The target is a DUF5678 domain-containing protein from a Candidatus Pacearchaeota archaeon.

Target sequence: MSSQNLQLSNEISEFEEDSKWFYENVSLLRKKNFIGKFVAIKNKEVIASGVDFNMVVKEVESKGRNPAYIVIEYVYPEGTIILF

Starting nanobody, numbered sequentially along its chain: AVQLQASGGGFVQPGGSLRLSCAASGFTSSILKIGWFRQAPGKEREFVSYIYIIGGFTYYEDSVKGRFTISRDNSKNTVYLQMNSLRAEDTATYYCAAKVWNSERNPIEVYWGQGTQVTVSS

Predicted starting complex, target first:
């Protein structure tokens, strides 16, 4: 396995872990006043947030990160049915 | 608003393959994810797969992992579901849905396409 293939595999796995972390921890995010905001998550930490999706993408870029590899999700109010 | 057109359903024998398409139009630059759902007669609609539009990362319901592949074209306006190794239990109406950011209405809205029928029978 080439080192490039291993690196890509790790990035996919990290994205999946961060996505899972978001859904498992939405209650915590609500308590931290993220309701109604997008949060960008990397390594199970919020690295950017805001009400405007495009501004969160720009903040991620300003931190030297590629938004394509960063989980960006909306924090719904409690009681919202979330399909995906 | 976003409009979705699902197509590609059909009749296939067990073990066969089909490819579904979901074409998005309208304000497509605000689409965050596109997903596939399915509903068999007498059952609730269930999640199948989704793809993040920006990065192209994918997620699958366990029962379809390894058999179904979701992908997008270069325009990011058309999403595909390649369904291989089809089984009778995959028989359902398949729907695509788009999760859309729209600051002028609700911050997040879900738009649904019309269904396309997939029938797997010997």
């Amino acid at each position: 396995m080439s080192s490039q293939n291993l690196q890509l595999s790790n990035e996919i796995s990290e994205f999946e872990e961060d996505s899972k972390w978001f859904y498992e921890n939405v209650s915590l995010l609500r308590k931290k006043n993220f309701i109604g905001k997008f949060v960008a998550i990397k390594n199970k930490e919020v690295i950017a947030s805001g009400v405007d999706f495009n501004m969160v993408v720009k903040e991620v870029e300003s931190k030297g990160r590629n938004p394509a590899y960063i989980v960006i999700e909306y924090v719904y109010p409690e009681g919202t049915i979330i399909l995906f | 608003a976003v409009q979705l057109q699902a197509s590609g359903g059909g009749f296939v024998q067990p073990g066969g393959s089909l490819r579904l398409s979901c074409a998005a139009s309208g304000f497509t630059s605000s689409i965050l994810k596109i997903g596939w759902f399915r509903q068999a007669p007498g059952k609730e609609r269930e999640f199948v797969s989704y793809i993040y539009i920006i990065g192209g990362f994918t997620y699958y319901e366990d029962s379809v992992k390894g058999r179904f592949t979701i992908s997008r074209d270069n325009s990011k306006n058309t999403v595909y579901l390649q369904m291989n190794s089809l089984r009778a239990e995959d028989t359902a109406t398949y729907y695509c849905a788009a999760k859309v950011w729209n600051s002028e209405r609700n911050p997040i809205e879900v738009y649904w396409g019309q269904g396309t029928q997939v029938t797997v029978s010997s």

All structures and outcomes here are computed rather than measured, with each effect reflecting how a predicted interface is rated.

Binder F57, in CDR2, rests against the target's helical I12 and F15. If the starting design acquires F57Y, which way does predicted binding move? Downward, most likely. The tyrosine keeps target F15 but trades I12 for E16, suggesting that a hydroxyl suits this greasy patch poorly. The start remains the running best.

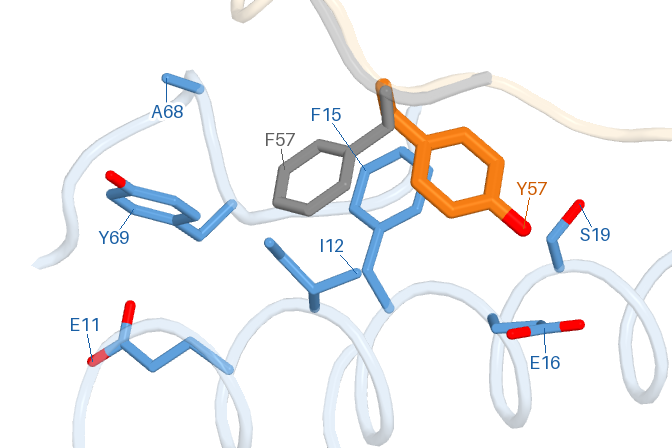
F57Y, with the old side chain gray, the new one orange, and target residues including I12, F15 and E16 blue. These views use one predicted model apiece and draw its polar contacts as dashes; the text goes by what most predictions agree on, which may be fewer bonds.

In CDR3, binder P107 touches target Y74, and binder I108 lies against target F38, Y74 and Y76. Is F57L/P107V/I108V, which also replaces the ring beside target I12 and F15, tolerated without loss of predicted affinity? Yes, and it even improves, making this the running best.

Binder L57 meets target F15 and Y69, while binder V107 only grazes Y74. Binder V108 keeps its aromatic neighbours and adds a backbone hydrogen bond to target Y76, as binder N106 does to Y74. Binder K99 now leans on Y76 instead of hydrogen bonding to it. The CDR3 backbone may fit more closely, though no single change can take the credit.

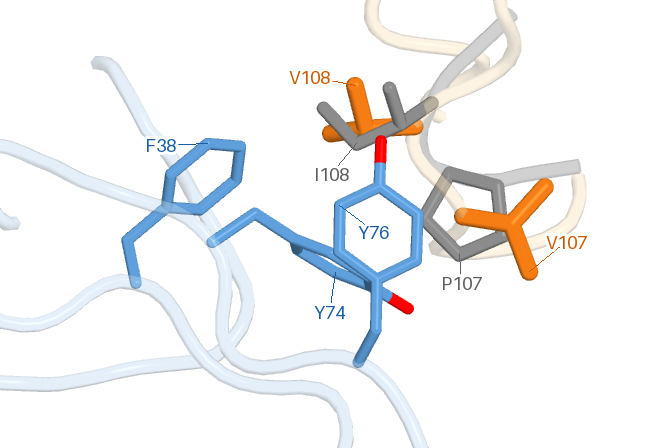
I108V and P107V beside target F38, Y74 and Y76.

Binder V108 now sits among target F38, Y74 and Y76. Is the reversal V108I neutral for predicted binding? No, it is strongly detrimental, and the binder can no longer be placed reliably. The extra carbon may crowd the remodelled loop, although isoleucine does fit in the starting design.

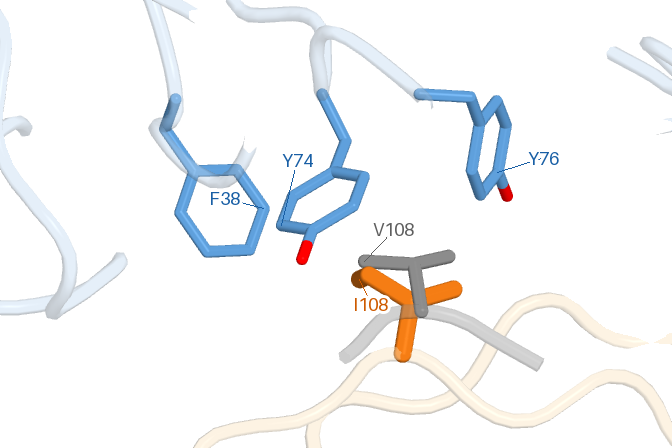
V108I among target F38, Y74 and Y76.

Binder V107 only brushes target Y74. With V107Y, is the binder expected to hold on any differently? Not really, so valine stays. The tyrosine lies against target Y74 and Y76, and binder N106 reaches target V51, but these added contacts bring no evident gain.

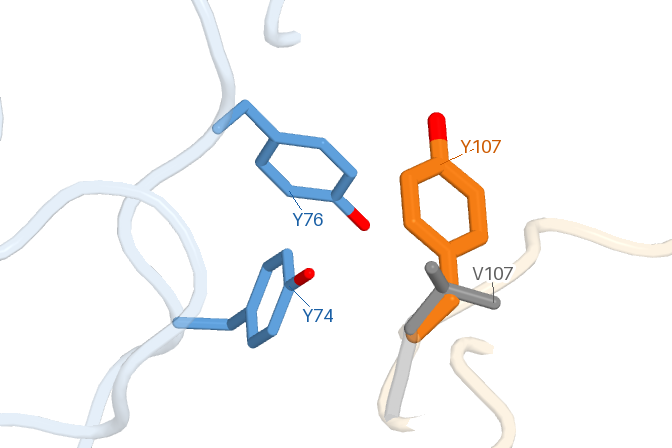
V107Y next to target Y74 and Y76.

Binder K99 touches target Y76 and F84 and hydrogen bonds to the F84 backbone, while binder V108 contacts target F38, Y74 and Y76. Is K99L/V108M favourable or unfavourable for modelled binding? Very unfavourable. Leucine retains only its contact with F84. Methionine keeps the aromatic neighbours, but the backbone bonds from binder positions 106 and 108 disappear. Losing these hydrogen bonds plausibly contributes, whichever change matters more.

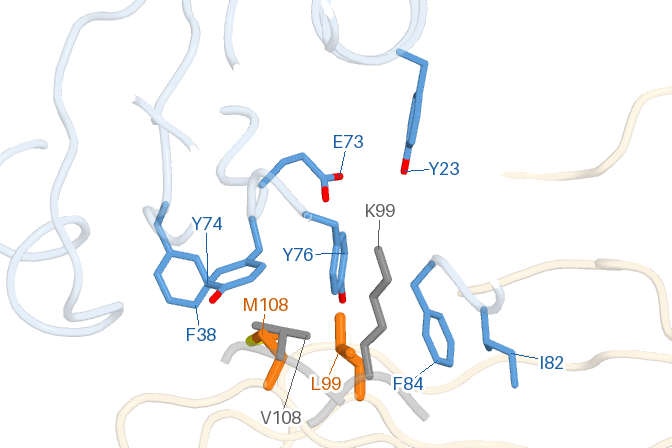
K99L/V108M with target F38, Y74, Y76 and F84.

Binder K33 forms a salt bridge with target E73, hydrogen bonds to Y23 and touches F84. Binder Y52 also bonds to E73 and leans on target F15. Would K33L/Y52L be a predicted upgrade? No, a severe downgrade, with no dependable binding geometry. Leucines cannot supply either polar interaction with the E73 carboxylate, a likely cause.

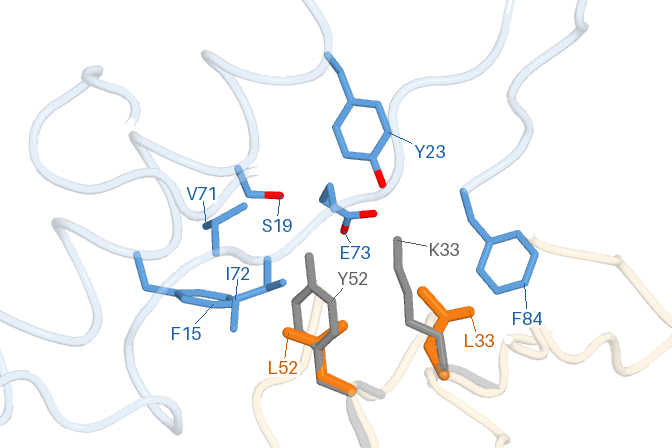
K33L/Y52L laid onto the earlier design's pose, near target F15, Y23, E73 and F84.

Binder L57 contacts target F15 and Y69, and binder W101, in CDR3, covers target F38, D52 and F53. If the running best acquires L57E/W101L, where does predicted binding go? Sharply downward. The complex is too uncertain to show contacts, but putting a charge beside one aromatic patch while shrinking the cover on another could hurt both.

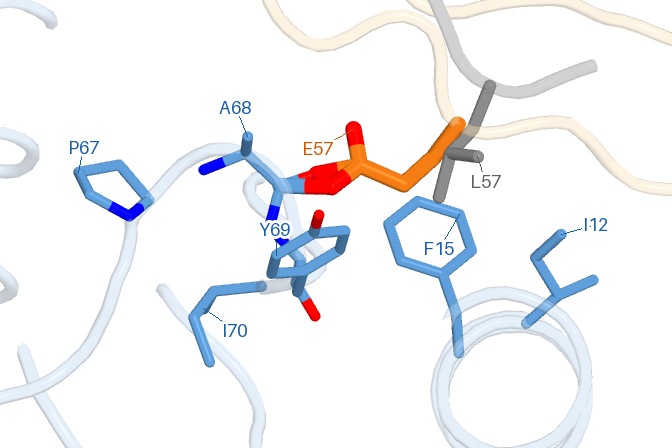
L57E near target I12, F15 and Y69.

Binder I54 touches target V57, binder V110 touches target F84, and binder W101 spans target F38, D52 and F53. Is I54W/W101L/V110I tolerated without loss of computed affinity? No, much is lost.

The new tryptophan spreads over target F53, V57, P67, A68 and I72. However, binder L101 gives up D52, binder I110 makes only glancing contacts, and binder K33 loses its bond to target Y23. Added bulk at 54 or reduced bulk at 101 may unsettle the fit, but the effects cannot be separated.

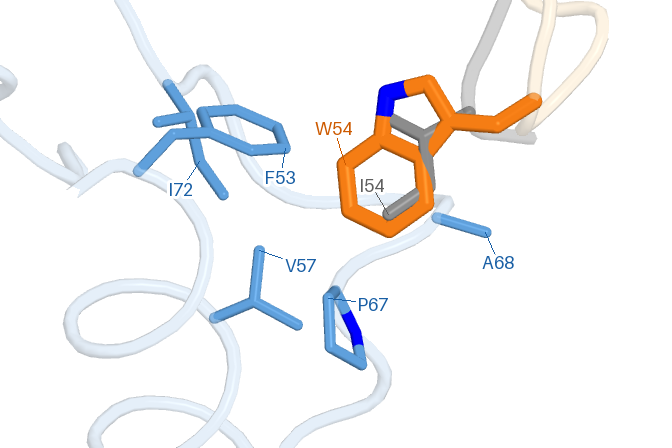
I54W with target F53, V57, P67, A68 and I72.

Is W101N alone, replacing the ring over target F38, D52 and F53, neutral for predicted binding? No, it is detrimental. Asparagine reaches only F38, and a new contact between binder Y59 and target S19 does not compensate. The broad indole probably covers this surface in a way a small polar group cannot.

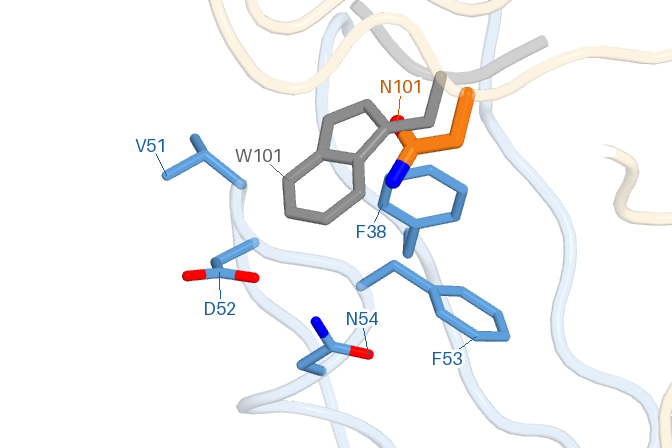
W101N facing target F38, D52 and F53.

Binder I34, in CDR1, skims target F84. Binder L57 meets target F15 and Y69, and binder W101 lies over target F38, D52 and F53. Does I34M/L57W/W101I alter the modelled hold? Yes, it weakens greatly.

Methionine still only skims F84, and binder W57 adds target I12 and a hydrogen bond to the A68 backbone. Binder I101 loses D52, though, and the CDR3 backbone bonds to target Y74 and Y76 vanish. Those losses may outweigh the gains in CDR2.

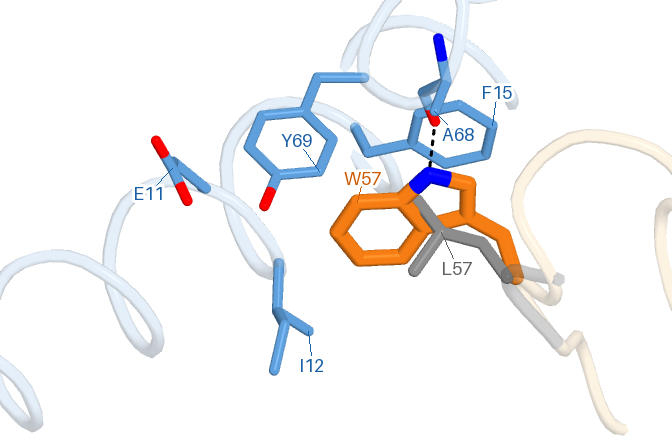
L57W beside target I12, F15, A68 and Y69.

In CDR2, binder Y50 hydrogen bonds to target S19 and touches F84, while binder G55 lies just within reach of target A68. Is Y50L/G55L predicted to be favourable or unfavourable? Highly unfavourable, leaving no trustworthy placement. Removing the tyrosine's ring and hydroxyl could be responsible, as could adding a side chain where the loop has glycine.

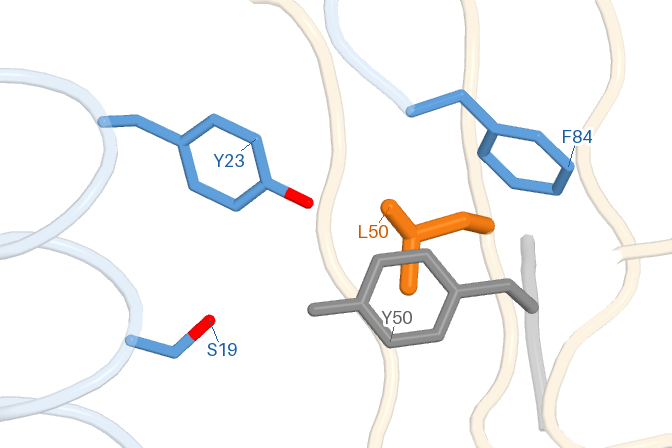
Y50L with target S19, Y23 and F84.

Suppose I54G/L57G/V108I is swapped in, changing the residues against target V57, against F15 and Y69, and against F38, Y74 and Y76, respectively. Is that an expected upgrade? No, a large downgrade, and the complex is poorly defined. V108I is already very damaging alone, so this step says little about the glycines.

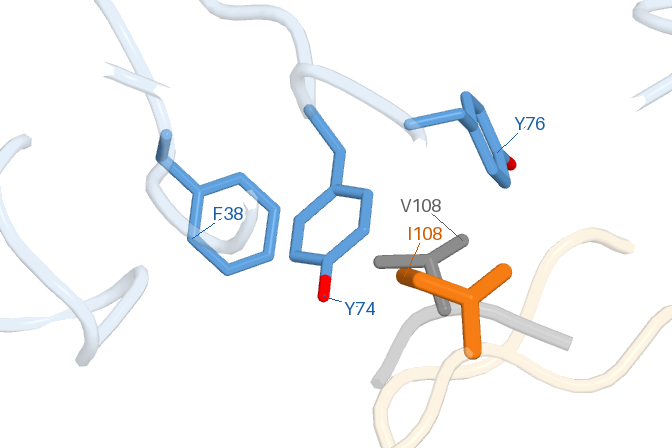
V108I shown with target F38, Y74 and Y76.

Binder Y52 contacts target F15 and E73, and binder L57 contacts target F15 and Y69. If the running best acquires Y52S/L57I, which way does predicted binding move? Probably nowhere, and the pair is not kept. Isoleucine preserves the leucine's partners, serine makes no lasting contact, and binder Y50 loses its bond to target S19. Binder Y52 thus looks dispensable here, hinting that K33 may be the greater loss in K33L/Y52L.

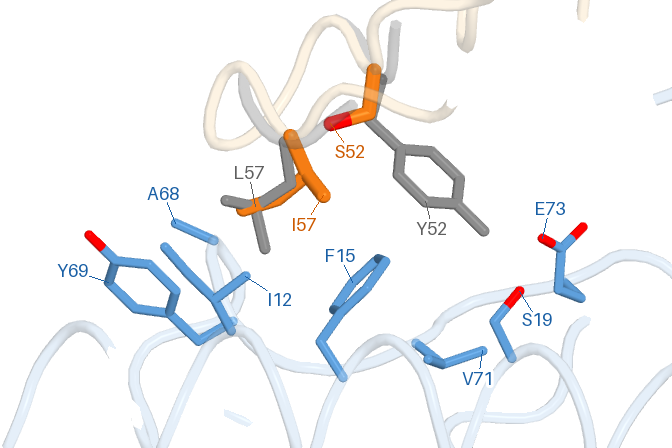
Y52S/L57I near target F15, S19, Y69 and E73.

Binder I54, in CDR2, leans on V57 in a target helix. Is I54L tolerated without loss of predicted affinity? Yes, it even rises, and this becomes the running best. Leucine settles against the target's loop residue P67 instead, and binder Y59 gains target S19. Since size is unchanged, moving the branch away from the backbone probably gives a better shape match.

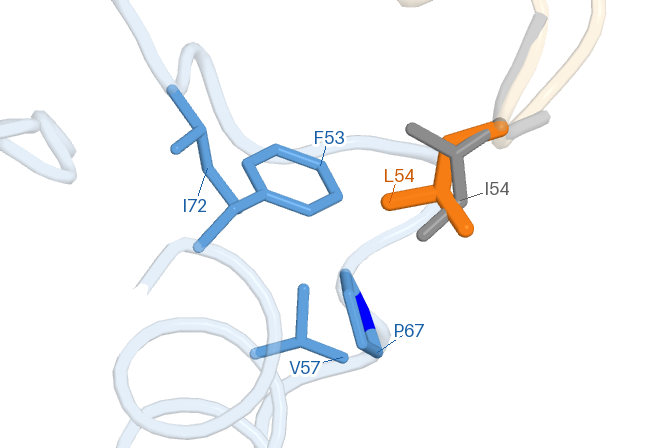
I54L among target F53, V57, P67 and I72.

Binder G55 has only a faint contact with target A68. Is G55M neutral for computed binding? No, it is badly detrimental, and no reliable arrangement emerges. Together with the step containing G55L, this suggests that the loop needs glycine's backbone freedom or lacks room for a large side chain.

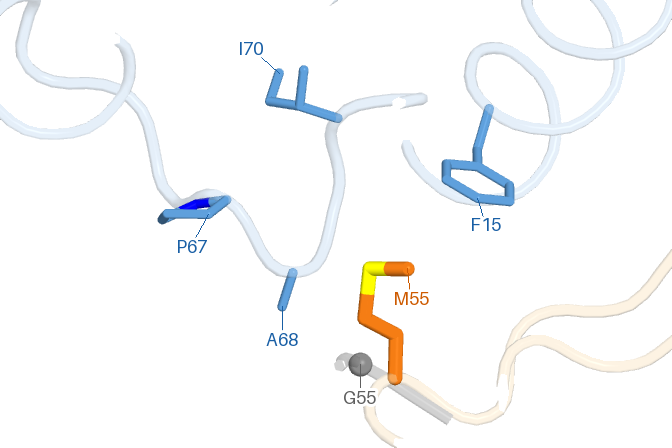
G55M near target F15, P67, A68 and I70.

Binder Y52 touches target F15 and hydrogen bonds to E73, while the binder's framework A97 touches target F84. With Y52R/A97E, is the binder predicted to hold on differently? Yes, it holds on better, and both changes join the running best.

Arginine keeps F15 and hydrogen bonds to the target backbone at P67, A68 and I70, while binder Y50 takes up a bond to E73. Binder E97 merely grazes target I82. Binder Y59 gains target F84, binder F37 loses L83 and F84, and binder K33 loses its bond to Y23. Arginine's ability to reach backbone carbonyls is an appealing explanation, but neither change is tested alone.

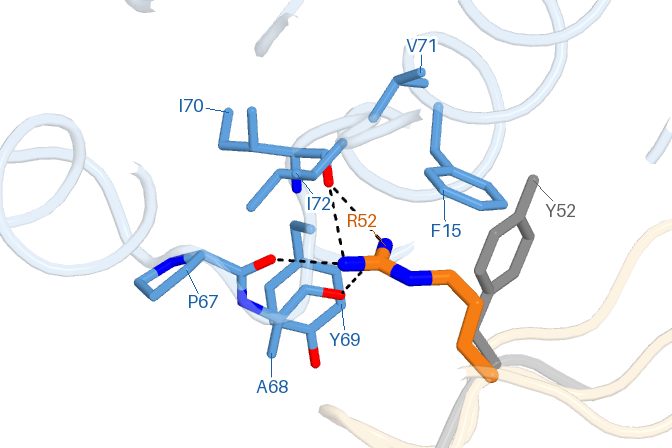
Y52R with target F15, P67, A68 and I70.

Binder V108 still nestles against target F38, Y74 and Y76, with a backbone bond to Y76. Is V108L favourable or unfavourable for predicted binding? Unfavourable, so valine stays. Leucine loses F38 and that bond, and binder N106 loses its bond to Y74. The longer side chain probably holds the loop away from the target.

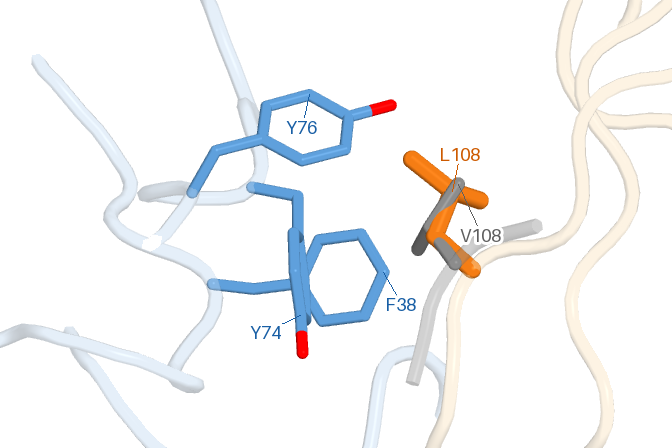
V108L beside target F38, Y74 and Y76.

The overall best design carries Y52R/I54L/F57L/A97E/P107V/I108V and is predicted to bind far better than the start.

Its sequence: AVQLQASGGGFVQPGGSLRLSCAASGFTSSILKIGWFRQAPGKEREFVSYIRILGGLTYYEDSVKGRFTISRDNSKNTVYLQMNSLRAEDTATYYCEAKVWNSERNVVEVYWGQGTQVTVSS

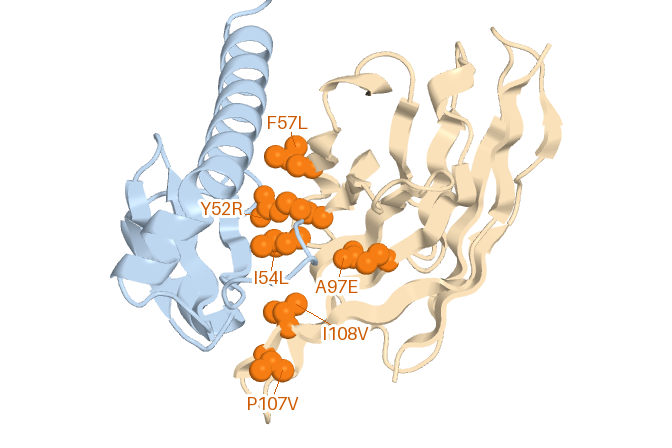
The whole final complex, with the target pale blue, the binder pale orange and side chains that differ from the start as orange spheres.

Against this target, the predictions favor a CDR3 that lies close to target F38, Y74 and Y76. That means a compact valine at binder 108, with backbone hydrogen bonds from 106 and 108, and a broad tryptophan at 101 over target F38, D52 and F53. Binder 107 accepts valine or tyrosine. The best designs also keep binder K33 paired with target E73 and binder K99 bonded to the target F84 backbone, although neither lysine is tested alone.

In CDR2, they favor leucine at 54 against target P67, glycine at 55, and a medium aliphatic residue at 57 against target F15 and Y69. Arginine at 52, introduced together with binder E97, reaches the target's loop backbone, while tyrosine at 50 links target E73 and F84.

The predictions argue against enlarging binder 55 or 108, shrinking 101, placing tyrosine at 57, and swapping the polar anchors for leucine. They give no consistent reward for extra contacts from bulkier side chains.